# Nanobody variants against a TfoX/Sxy family protein

The target is a TfoX/Sxy family protein.

Target sequence: MAVSDDFLNYVVDQLRPWGAVSVRRMFGGAGLYREGKMFGLIAEDVAYLKVDDSNRADFVKAGSAPFNPYPDKGKTTVMSYYEIPPEVLENPAELSQWAQRSFEIQGQKKEKPGKRHAKTA

Starting nanobody, numbered sequentially along the chain: QVQLVESGGGLVQAGGSLRLSCAASGFSVDDAPMAWFRRAPGKEREFVAAIWWDVTIPFYTDSVKGRFTISRDHAKNTVSLQMNSLRPEDTAVYYCAAQIFEPGSTESTIYWGQGTRVTVSA

The predicted pose of the binder on its target:
């Protein structure tokens, strides 16, 4: 499913106080990037932020659903992205705080798999 | 040189299964968004499924959710589409696609395979 221009622009506008965000439209959705690192994504006009053990509780407490295209499987184990709570998305100052944590999670990652070894296997 | 080669298409009865494979060369399937699209007779190419390098859960168009599974194999540098519970409306030529971004760019080049034909008989 595509991402509407109106929703994409809304999300980017809400993030503007935090910093420069770039968008990559990709198969199935759009990736949200800062300084070349993907901290969030948009799919089916729902916005998500990167999650790990450091921030998952905030999303769970807010009742956010994980990004899960297999709803009938009911997986409860580790999910990498969770829906931004509506009240957070609507509040740019709060959104900036949540986005900053997601960005830091991605900044701590080691070099992406496969970049050094894109040539022969 | 980026190349994508699909295989695994064929004729199958409704309710059956097929597994499509896409062999990639010139890049790692872990470094690019990979997708399957399909073109039914007389229609435009439509999105079926995708998998990104930064997301462990794939994307699907609604009509295939729960029936199709996209996956990638780093060691073989392939992307696959497992198609279960096939229906006549799944009849199409299926194309593998890769979306290659230059470093630091929001612009991409999309590479397509030649396609593999899937026919689902009633």

All structures and changes in binding described here are computed, and none has been measured.

## CDR3 and the target's Arg24 to Phe27 stretch

The first variant carries Q99H, and predicted binding is much weaker than for the starting design, our initial baseline. In CDR3, Gln99 lies against target Met26 and Phe27 and hydrogen-bonds to the target backbone at Arg25 and Phe27. Histidine keeps the packing but loses the hydrogen bonds, probably because its ring cannot reproduce the geometry of the amide.

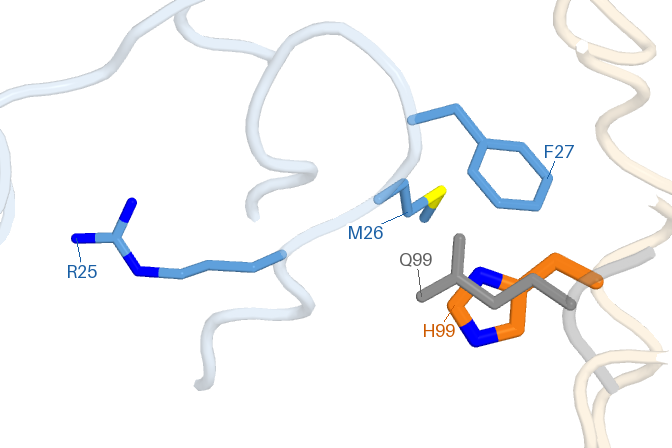
Q99H beside target Arg25, Met26 and Phe27, with the old side chain gray, the new one orange and the target blue. These views use one predicted model apiece and draw its polar contacts as dashes; a bond that most other predictions lack is treated as absent in the text.

With F101Q, further along CDR3, computed binding goes down. Phe101 rests on target Arg24 and Met26, whereas glutamine only grazes Arg24 and Ala118. Binder Ser105 also loses its backbone hydrogen bond to target Arg24, and binder Thr106 leaves target Val23, so the ring may help position the loop.

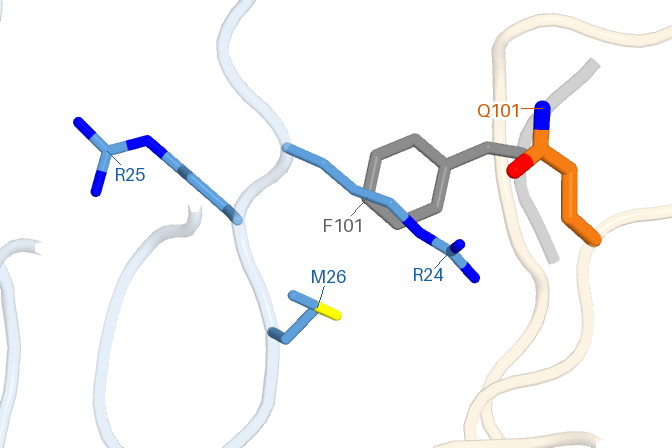
F101Q with target Arg24, Arg25 and Met26.

Q99L is predicted to impair binding severely. No reliable pose emerges, leaving no new contacts to inspect. Leucine cannot make glutamine's side-chain hydrogen bonds, which fits the idea that this position needs a polar partner for the target backbone.

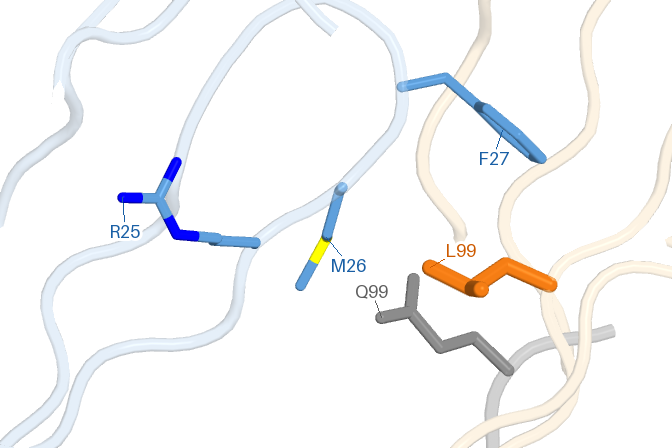
Q99L with target Arg25, Met26 and Phe27.

## CDR1 and the middle of CDR3

Combining D31G, A35V and S105I has a negative predicted effect. In CDR1, position 31 has no stable contact either way, and Val35 still meets target Phe27, but the pose shifts and binder Ala97 loses that ring. In CDR3, Ile105 only brushes target Arg24, without the backbone hydrogen bond of Ser105. Binder Asp54 gains a hydrogen bond to target Gln106, apparently too little to compensate. No single substitution can be blamed.

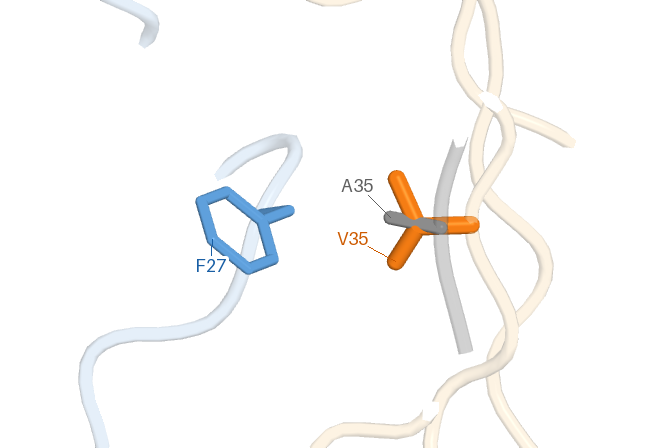
A35V with target Phe27.

F27I, at the binder's own Phe27 in CDR1, leaves predicted binding about the same. Neither side chain holds a steady contact with the target, which probably explains the indifference.

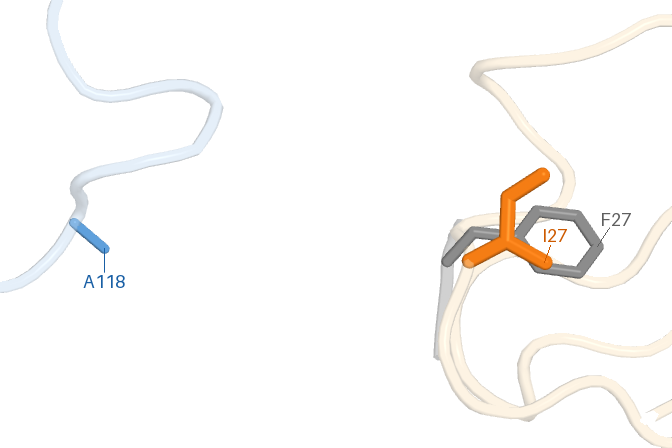
Binder substitution F27I with target Ala118.

Computed binding is also essentially unchanged by G104D in CDR3. Gly104 only skims target Arg24, and aspartate finds no lasting partner. Binder Thr106 loses target Val23, suggesting that this contact matters little. The starting design remains the baseline.

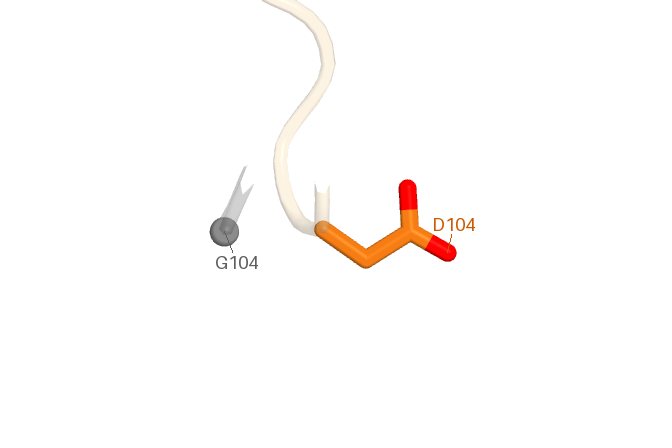
G104D, with the old binder laid onto the new pose.

## CDR2, CDR1 and the surface around target Met26

W53P, in CDR2, makes predicted binding stronger. Trp53 leans on target Met26, while proline has no steady target contact; elsewhere, binder Phe68 gains a backbone hydrogen bond to target Tyr70. The local contacts do not explain the gain, though proline may favor a useful loop shape. This variant becomes the baseline.

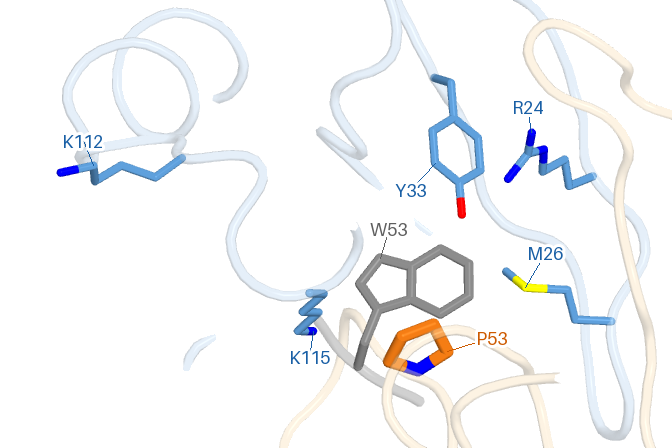
W53P with target Arg24, Met26, Tyr33, Lys112 and Lys115.

Adding P33T in CDR1 has a roughly neutral predicted effect. Threonine keeps proline's contact with target Met26 and also reaches Phe27. As the pose shifts, CDR2 picks up target Pro69, Tyr70 and Tyr81, but binder Tyr60 and Phe68 let go of Tyr70, and binder Thr106 leaves target Arg24. Gains and losses seem to cancel, and the substitution is not kept.

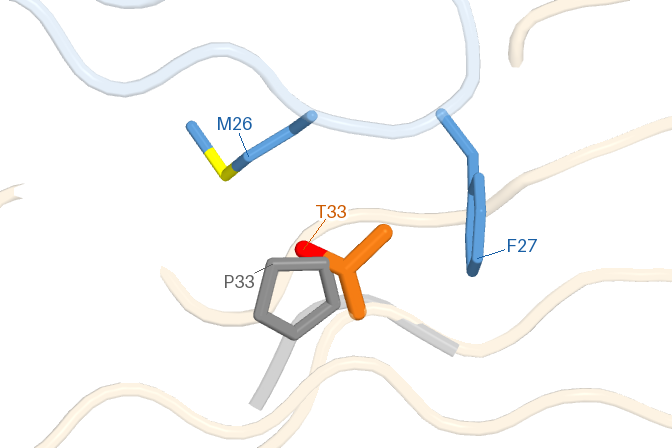
P33T with target Met26 and Phe27.

Computed binding goes down sharply with W52F. This CDR2 tryptophan spans target Met26, Gly29, Ala30, Gly31, Met38 and Leu41, and hydrogen-bonds to the backbone of target Phe27. Phenylalanine, smaller and lacking the indole NH, reaches only Met26, Phe27 and Gly29 in a shifted pose. New salt bridges from binder Asp54 to target Lys50 and Lys109 apparently cannot replace the lost packing and hydrogen bond.

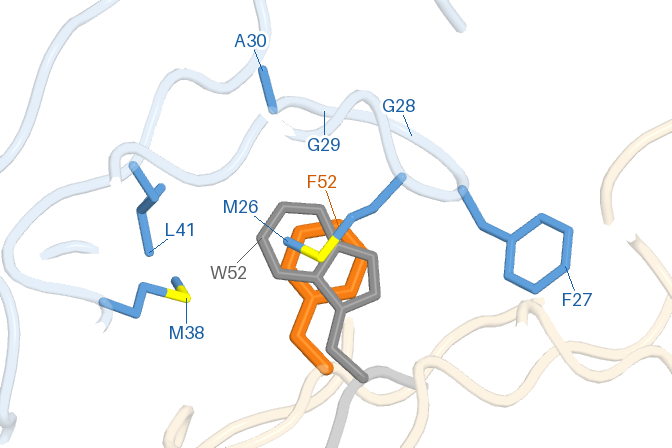
W52F with target Met26 through Ala30, Met38 and Leu41.

## The target's Phe67 to Tyr70 loop and the pocket for its Phe27

P58R, in CDR2, is predicted to improve binding. Proline hardly reaches target Pro69, whereas arginine lies against Tyr70, plausibly because its long chain and flat guanidinium suit an aromatic face. Binder Ile57 gains target Leu41 and Tyr81, while framework Phe47 gives up target Phe27 and Gly28. P58R joins W53P in the baseline.

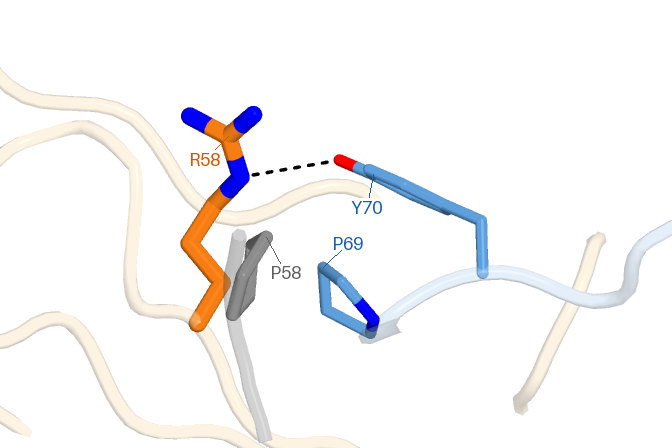
P58R with target Pro69 and Tyr70.

Predicted binding is weaker with A35I in CDR1. Isoleucine touches target Phe27 as alanine does, but binder Ala50 and Ala97 both lose that ring. The earlier variant containing Val35 also lost the Ala97 contact, so I suspect that a branched side chain here keeps Phe27 from seating fully.

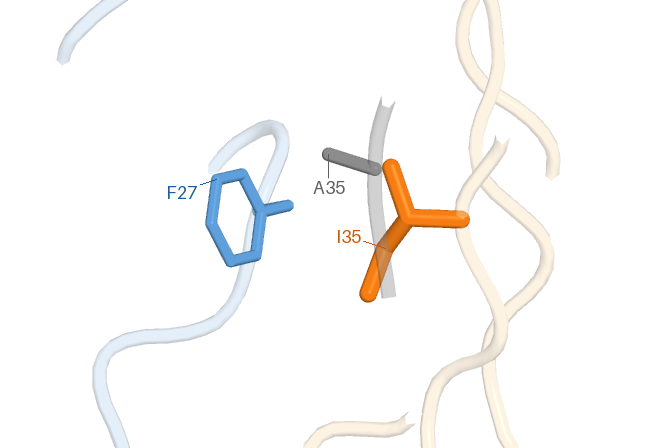
A35I with target Phe27.

Together, P33I, D54T and F59T have a strongly negative predicted effect. In CDR1, Ile33 adds target Phe27 to the Met26 contact. In CDR2, Thr54 loses aspartate's hydrogen bond to target Tyr81, and Thr59 still meets target Gly28 and Phe67, though with a much smaller side chain. The framework regains the Phe47 contacts and a salt bridge from Lys65 to target Glu44. The CDR2 changes are plausible causes, but neither is tested alone.

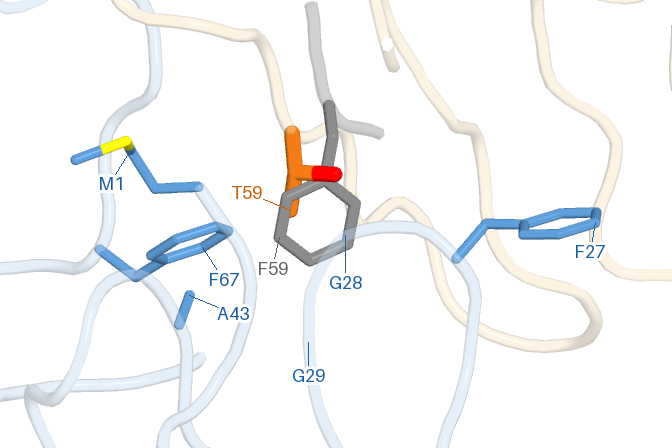
F59T with target Met1, Phe27, Gly28, Gly29, Ala43 and Phe67.

With P33V, M34V and I57V, computed binding goes up. Val33 touches target Phe27 as well as Met26, while its CDR1 neighbor Val34 drops methionine's marginal contact with Phe27. In CDR2, Val57 keeps target Leu41 and Tyr81 and adds Phe67, and binder Asp54 and Thr56 settle against target Tyr81 and Ser80, respectively. A closer fit of both loops may be responsible, though the contributions cannot be separated. All three enter the baseline.

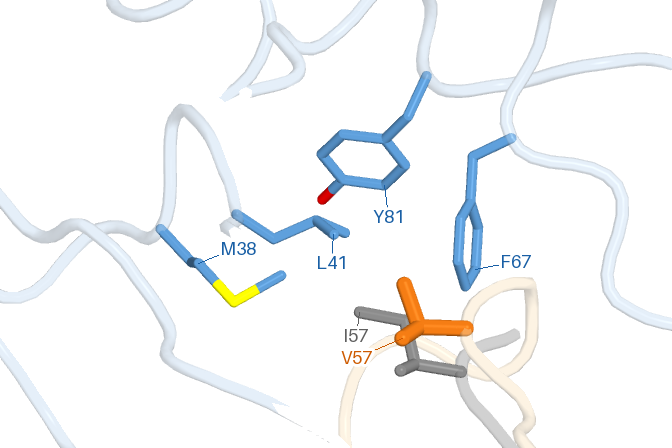
I57V with target Met38, Leu41, Phe67 and Tyr81.

## CDR2 and CDR3 around the target's Met26 to Gly31 turn

On this baseline, W52F makes predicted binding far weaker. Of tryptophan's broad footprint, only target Met26 and Met38 remain, and the hydrogen bond to the target's Phe27 backbone disappears. The same result in two backgrounds suggests that an aromatic ring alone is insufficient.

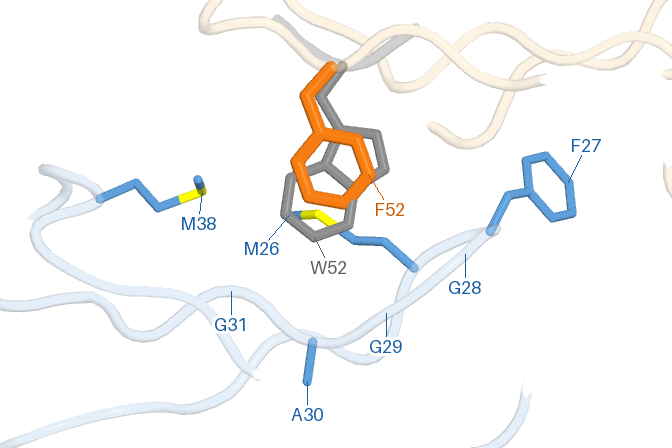
W52F with target Met26 through Gly31 and Met38.

The combination of W52R, A97I and F101Y is predicted to impair binding greatly. In the baseline, Trp52 covers the target's turn, Ala97 borders target Phe27, and Phe101 lies over target Arg24 and Met26. The variant cannot be placed with confidence, so contacts offer no explanation. Losing the indole is a likely contributor, given W52F.

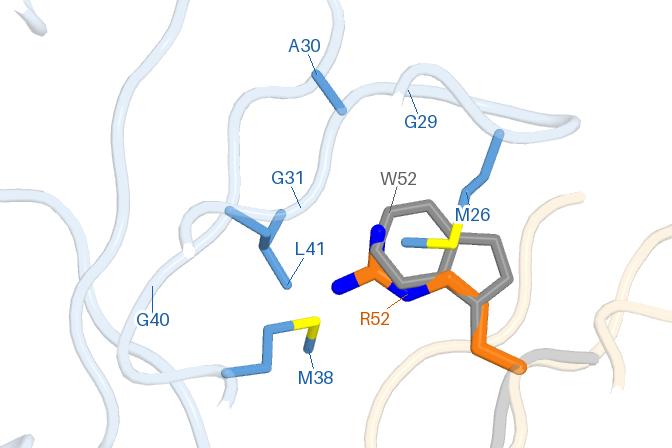
W52R laid onto the earlier design's pose, with target Met26, Gly29 through Gly31, Met38, Gly40 and Leu41.

P53W restores the original CDR2 residue, and computed binding goes down. Proline makes only a glancing contact with target Lys112, while tryptophan regains Met26. Again the extra contact brings no net benefit, consistent with proline acting through loop conformation.

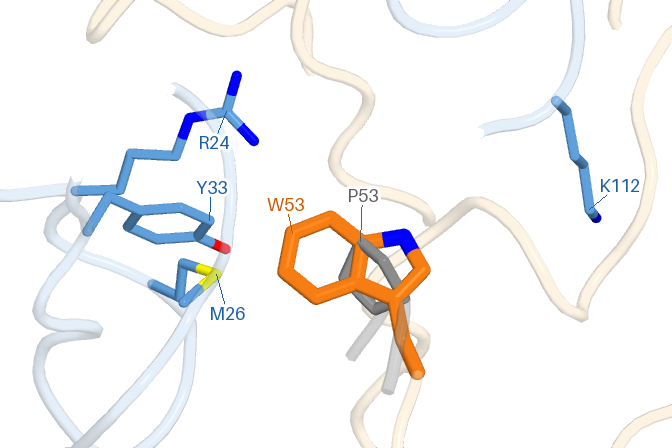
P53W with target Arg24, Met26, Tyr33 and Lys112.

For W52V, F101V and E102Y together, predicted binding is much weaker. Small valines replace both rings that flank target Met26, and tyrosine replaces a CDR3 glutamate that scarcely reaches target Arg24. No dependable pose is found, so the loss of aromatic packing is only a likely explanation.

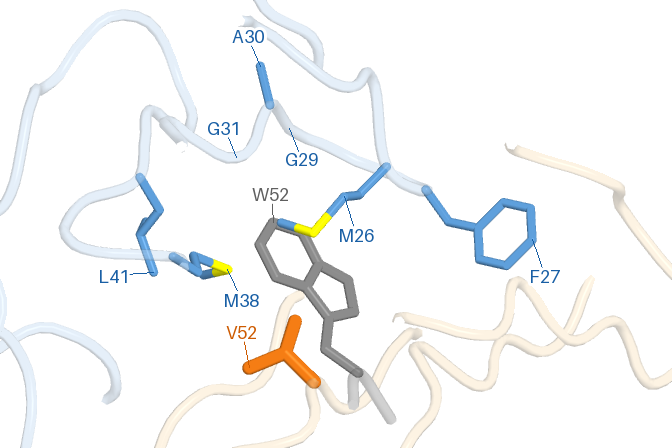
W52V with target Met26, Phe27, Gly29 through Gly31, Met38 and Leu41.

## The whole interface

The best design carries P33V, M34V, W53P, I57V and P58R. Its interface is modelled with confidence, and its predicted binding is far stronger than that of the start.

Final sequence: QVQLVESGGGLVQAGGSLRLSCAASGFSVDDAVVAWFRRAPGKEREFVAAIWPDVTVRFYTDSVKGRFTISRDHAKNTVSLQMNSLRPEDTAVYYCAAQIFEPGSTESTIYWGQGTRVTVSA

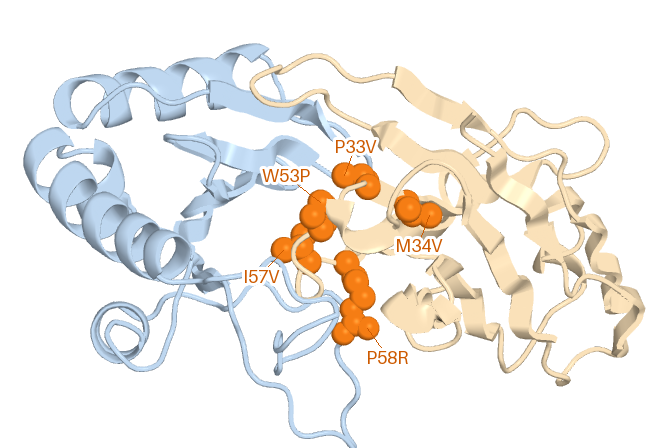
The final complex, with the target pale blue, the binder pale orange and side chains that differ from the start as orange spheres.

The predictions favor a binder that encloses target Met26 and Phe27 and hydrogen-bonds to the backbone there. Binder Trp52 supplies a broad ring with a donor, Gln99 a well-placed amide, and Phe101 an aromatic cover for target Arg24 and Met26. Binder Val33, Ala35, Phe37, Ala50, Ala97 and Ile110 surround target Phe27, with position 35 best kept small.

In CDR2, the predictions prefer proline at 53 and arginine at 58, beside target Pro69 and Tyr70. Support for valines at binder positions 33, 34 and 57, and for keeping Asp54 and Phe59, comes only from combined substitutions. For predicted binding, the changes to avoid are replacing Trp52 or Gln99, removing the ring at 101, crowding position 35 and returning tryptophan to 53.